Substitutions in a nanobody designed against a Seonamhaeicola protein

The target is a carboxypeptidase-like regulatory domain-containing protein from Seonamhaeicola: MKTIKLLLLLFFVGNSYLHAQKITGKVSSSKKGLHAVKVYLKGTAKESTTDKSGLFTIENVEPGTYTIVASYDGYKNVEKEITVEGHVTIIRLVLKEDES

Starting nanobody, numbered sequentially along the chain: QVQLVETGGGLVQAGGSLRLSCAASGSTFDILAMGWFRQAPGKEREFVATIFWGGSSTYYADSVKGRFTISRDNGKNMVYLQMHSLKPEDTAIYYCAAANSDATGREEDYDYWGQGTQVTVSS

Co-folded model of the target and the binder:
């Protein structure tokens, strides 16, 4: 009998951390918040757009490790590995202008 | 270069209320989060609450949810902890803390600390 049943058991145990969390943070460049930046968790449907001050919130995130991405016209994409666990996830993202 | 000063601690009976204040001064424009930790006699310092500095999002330890409210004063560098339904188990030194980088509720995320204010809840 193959180890497939054991892998499914380990996967099922891993899913026992299904407590929805939120990610909050700020996207900035040159010490200024950036308005209307798209912020999302790669490989998921979870996303947000920054406000006038560069602030964002992504709701209903299950605990886990994610790549958070900030995308904005005229800037290089920023990717950051984050771990959503415990009760608090507050993230700073800094973009650099895309020079041609 | 951030200085934090807590006020509002004191003696209160179980079931009572108390409001703690924290004033931040110095180079405060880079603060990402501010929060409260507490240390009971003979215990490690533990997370209580944190607020995302740029907005209104708040986070709480399970032991204080529904009883404590963290808030900030708009346009001022003040953070508050409103405590209701206090229990003897809430007796501790309460510390204000501030983070310039990512904050996950761990003590080591917070770069600046006040000297603490005592809260004593009598039964």

All structures and effects on binding described here are computed, and none has been tested by experiment.

The first trial, G105E in CDR3, is favored by the calculation. Glycine only grazes target V88, whereas glutamate rests against target G86 and hydrogen-bonds to the backbone of H87 and V88, plausibly anchoring CDR3 to this loop. Binder D30 also gains a salt bridge to target K31. The variant becomes the reference, the best design so far, on which further substitutions are made.

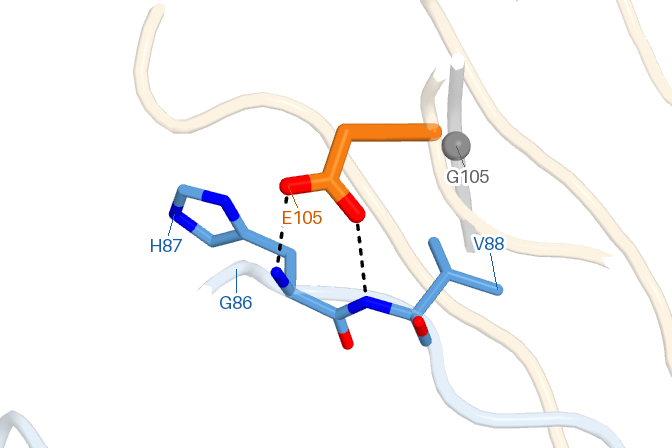
G105E beside target G86, H87 and V88, with the old residue in gray, the new in orange and the target in blue. The close-ups each come from a single predicted structure, whose polar contacts are dashed; the text follows the consensus of the predictions, so the two can differ.

D102R in CDR3 is predicted to be neutral and is not retained. Aspartate forms a salt bridge with target K80, contacts I91 and hydrogen-bonds to the R92 backbone; arginine merely brushes I90 and I91. New contacts elsewhere, including a backbone hydrogen bond between binder S101 and target R92, may compensate.

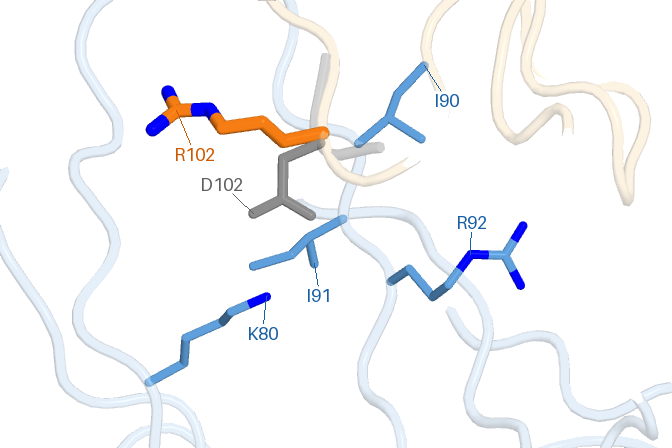
D102R with target K80, I90, I91 and R92.

The calculation strongly disfavors I31E in CDR1. Isoleucine has only marginal contact with target R92, yet the glutamate variant cannot be placed reliably on the target. That slight contact does not explain so large an effect.

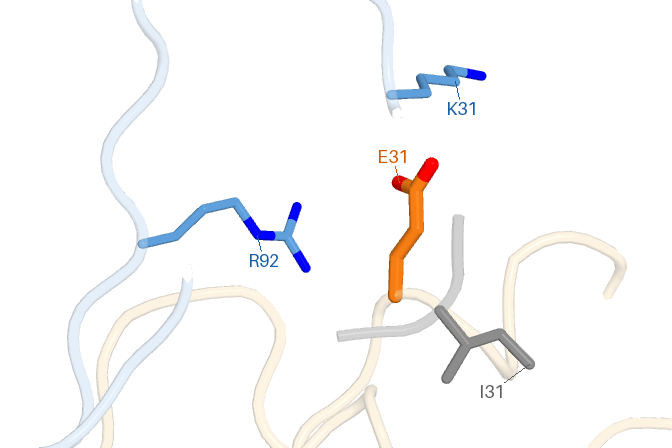
I31E with target K31 and R92.

Y59F in CDR2 is predicted to be neutral, and tyrosine stays. Removing the hydroxyl eliminates a hydrogen bond to target T24, while the ring still lies against K22, V88 and I90. Ring packing therefore appears to matter more than that bond.

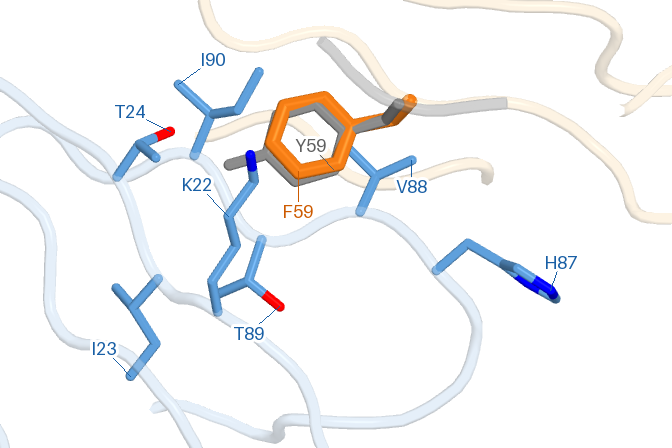
Y59F with target K22, T24, V88 and I90.

L32F+F52M+D102T is predicted to be strongly deleterious. Binder F32 keeps the leucine's contacts with target I90, I91 and R92, and T102 replaces the salt bridge to target K80 with a hydrogen bond. Binder M52 reaches only I90, where phenylalanine also covered target T24, G25 and L55. This shrunken contact is a plausible cause, but binder D30 also loses its bonds to target K31 and R92, and the substitutions are not separated here.

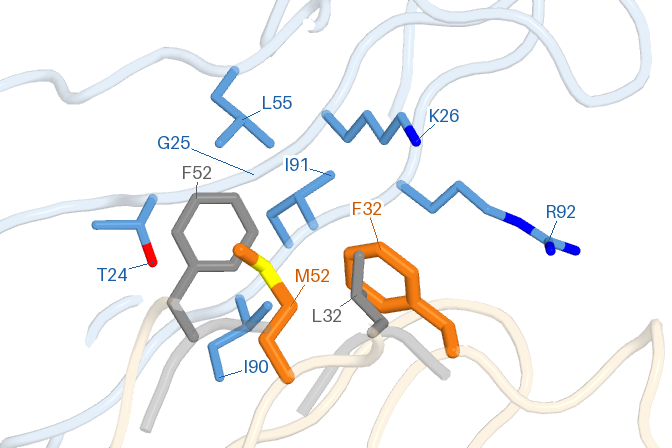
L32F and F52M with target T24, G25, L55 and I90 to R92.

For S57T in CDR2, the predicted effect is neutral, leaving the reference unchanged. Serine and threonine both contact target T24, so the added methyl group finds no new partner.

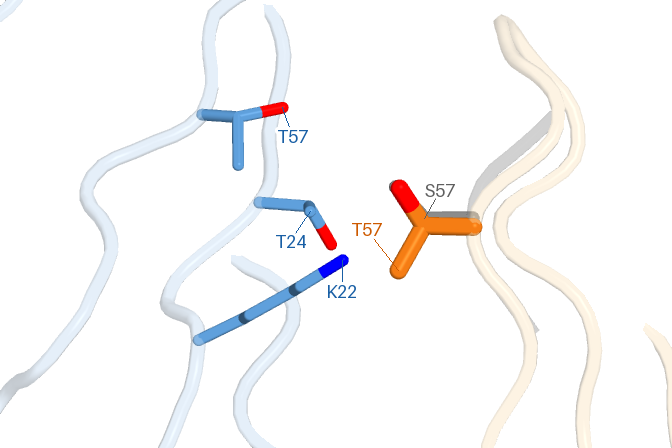
S57T with target K22 and T24.

L32E in CDR1 is strongly disfavored by the calculation. Leucine sits against target I90, I91 and R92, and with glutamate no dependable complex emerges. The cost of burying a carboxylate beside these isoleucines probably outweighs any attraction to the arginine.

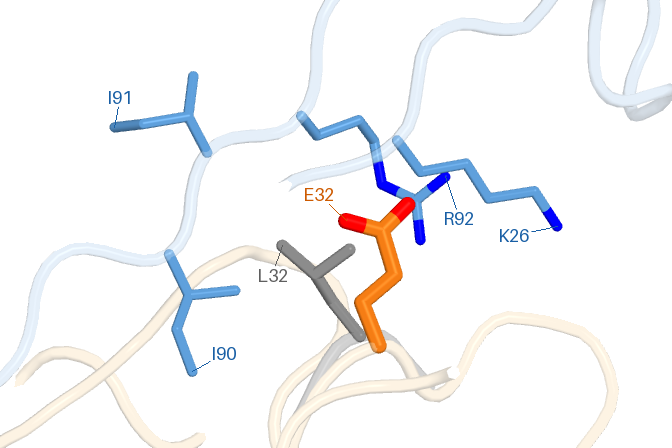
L32E overlaid on the reference pose, with target I90, I91 and R92.

The calculation strongly disfavors G54P+N100Y+D102N. In the reference, binder G54 skims target L55, the N100 backbone hydrogen-bonds to target R92, and D102 pairs with target K80. The variant's placement is uncertain, so backbone restriction by proline, added bulk and lost charge cannot be distinguished as causes.

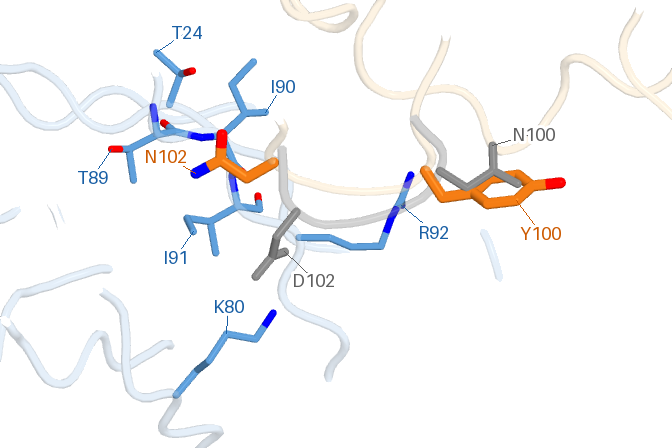
N100Y and D102N overlaid on the reference pose, with target K80 and I90 to R92.

F52L+G54L+T104L is predicted to be highly deleterious, with no reliable binding geometry. Binder G54 and T104 make only glancing contact with target L55 and V88, respectively, while F52 spans target T24, G25, L55 and I90. Loss of the aromatic ring is again a candidate cause, although either of the other leucines could crowd the interface.

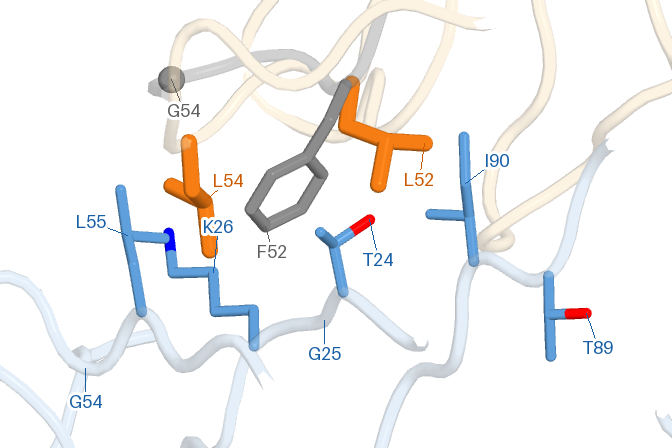
F52L and G54L overlaid on the reference pose, with target T24, G25, L55 and I90.

D102S+A103F+E105V, all in CDR3, is strongly disfavored by the calculation. It removes the carboxylates that engage target K80 and the H87–V88 backbone, and adds a ring where binder A103 pairs backbone to backbone with target I90. The ring might obstruct that close approach, but there is no trustworthy model of the complex to confirm it.

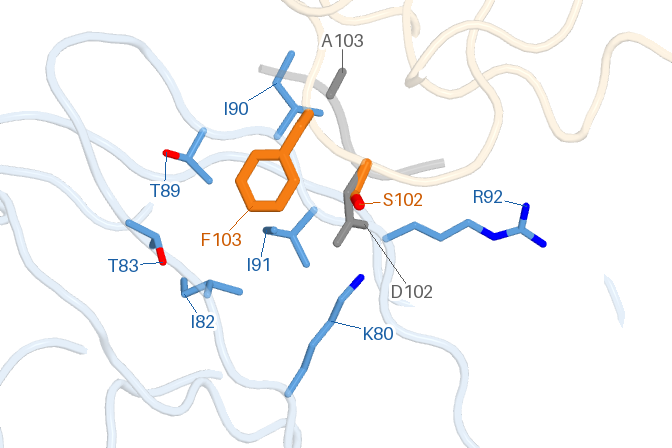
D102S and A103F with target K80 and T89 to R92.

F29D+D102T+E105I is predicted to be beneficial and becomes the reference. Binder D29 gives up the phenylalanine's contact with target K31, T102 hydrogen-bonds to target K80 in place of the salt bridge, and I105 exchanges the glutamate's hydrogen bonds for packing against target G86 and V88. Binder S101 gains a backbone hydrogen bond with target R92, and binder A103 now also nestles against target I90. A closer fit of CDR3 along this strand may explain the gain, which cannot be assigned to one substitution.

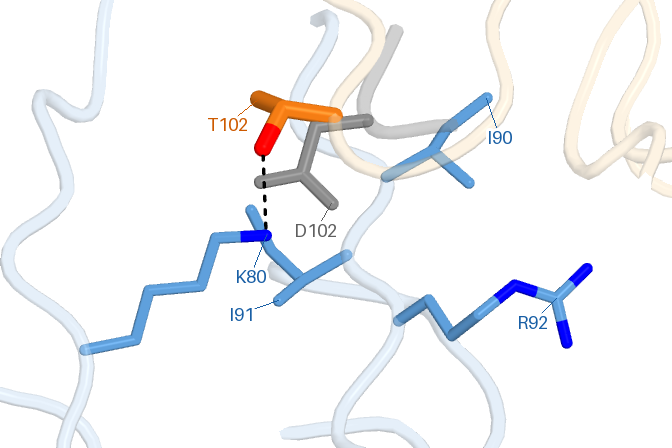
D102T with target K80, I90, I91 and R92.

For A33Y+Y59F+R106H, the calculation predicts a strongly deleterious effect and finds no convincing complex. Binder A33 lies just within reach of target I90, where tyrosine may not fit, and histidine is unlikely to preserve the salt bridge from binder R106 to target E85. Y59F removes the hydroxyl that bonds to target T24, but its neutrality in the earlier reference points toward the other substitutions.

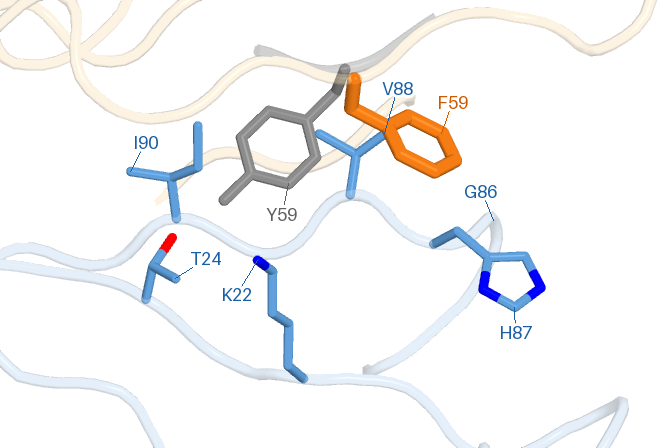
Y59F overlaid on the reference pose, with target K22, T24, V88 and I90.

D29E+T50F+A103Y is strongly disfavored by the calculation, and its position on the target is unresolved. In the reference, binder D29 has no consistent partner, T50 lightly touches target V88 and I90, and A103 lies against target I90. Adding aromatic rings around the same isoleucine may overfill the site.

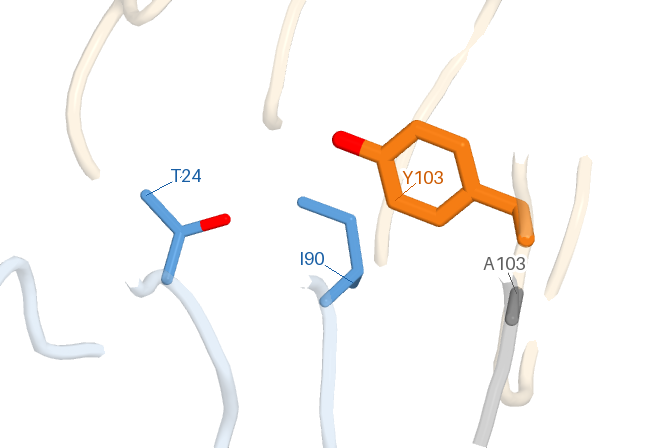
A103Y with target T24 and I90.

The calculation favors T50M+S57T+I105A, which is carried forward as the reference. Binder M50 packs against target V88 and I90, which threonine scarcely reached; a flexible, nonpolar chain plausibly suits this patch. Binder T57 contacts target K22 and T24, and A105 meets target H87 instead of G86 and V88. Binder A33 gains contact with target I90, while binder Y59 leaves I90 and shifts its hydrogen bond from target T24 to the G86 backbone. S57T alone was neutral earlier, and the benefit can be credited only to the combination.

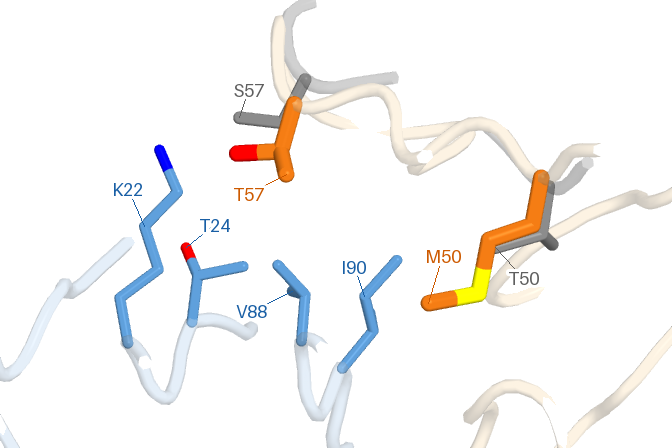
T50M and S57T with target K22, T24, V88 and I90.

F52T in CDR2 is predicted to be strongly deleterious. Threonine retains contact with target I90 but loses T24, G25 and L55, as methionine did. This isolated substitution supports the inference that a broad aromatic face is needed to cover these target strands.

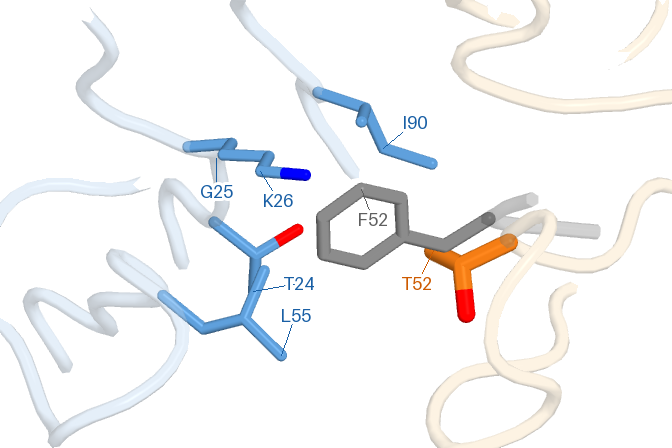
F52T with target T24, G25, L55 and I90.

T57L+S101W+A103F is heavily disfavored by the calculation, yielding no credible binding arrangement. In the reference, binder T57 contacts target K22 and T24, while binder S101 and A103 pair with the backbone of target R92 and I90. Bulky rings may disrupt that pairing. Every variant with an aromatic residue at binder position 103 fares poorly, although none tests it alone.

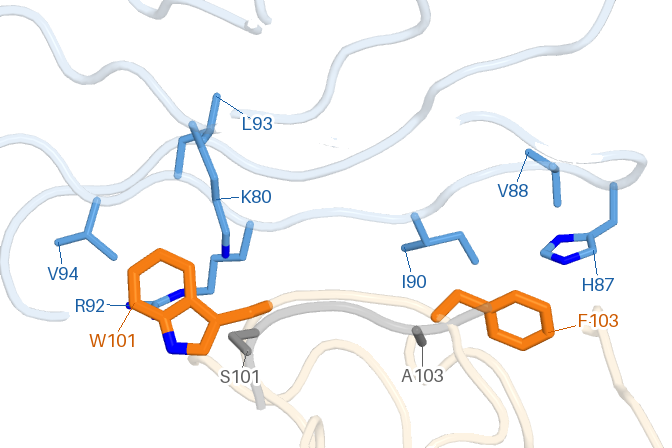
S101W and A103F with target K80, V88, I90 and R92.

D30I in CDR1 is predicted to be neutral and is not adopted. Isoleucine keeps the backbone hydrogen bond to target R92 but loses the salt bridge to target K31. Binder D29 takes over that salt bridge, which may offset the loss.

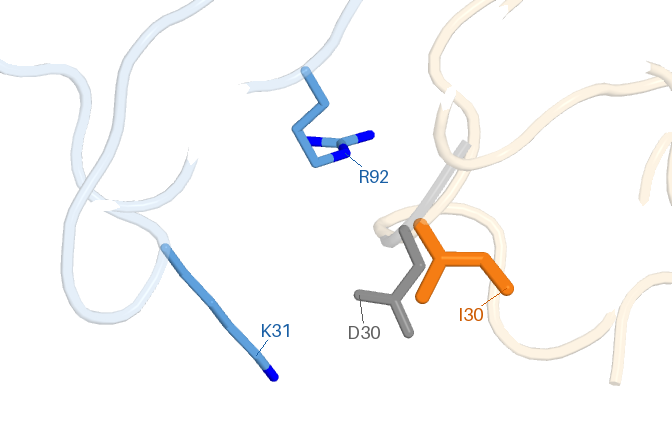
D30I with target K31 and R92.

The best design overall carries F29D+T50M+S57T+D102T+G105A and is strongly favored over the start by the calculation, with a confidently modeled interface. Its sequence is: QVQLVETGGGLVQAGGSLRLSCAASGSTDDILAMGWFRQAPGKEREFVAMIFWGGSTTYYADSVKGRFTISRDNGKNMVYLQMHSLKPEDTAIYYCAAANSTATAREEDYDYWGQGTQVTVSS

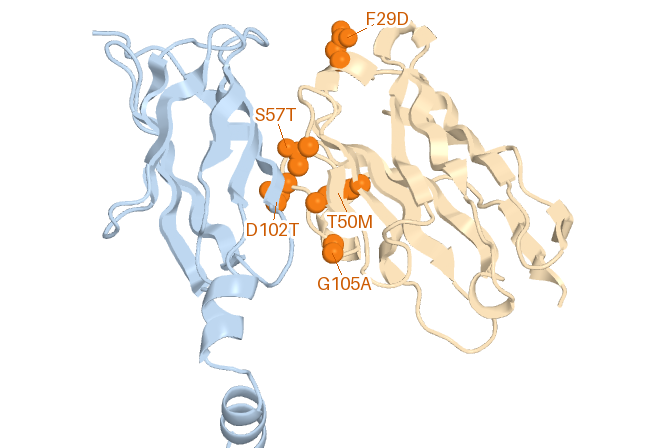
The final complex, with the target in pale blue, the binder in pale orange and side chains that differ from the start as orange spheres.

Taken together, the predictions favor a binder that pairs its CDR3 backbone with the target's I90–R92 strand, using small residues at binder positions 101 and 103, and surrounds target I90 with nonpolar side chains. An aromatic residue at binder position 52 and a hydrophobic one at 32 have the most direct support. Methionine at 50, threonine at 57 and alanine at 105 are favored as a group, alongside a ring at 59 next to target V88.

The salt bridges from binder positions 30 and 102 appear replaceable, while that between binder R106 and target E85 is retained but never tested alone. The predictions argue against glutamate at binder positions 31 and 32 and against removing the F52 ring. Less certainly, because the evidence comes from combined substitutions, they also disfavor replacing binder G54 or placing bulky aromatic residues at 33, 50, 100, 101 and especially 103.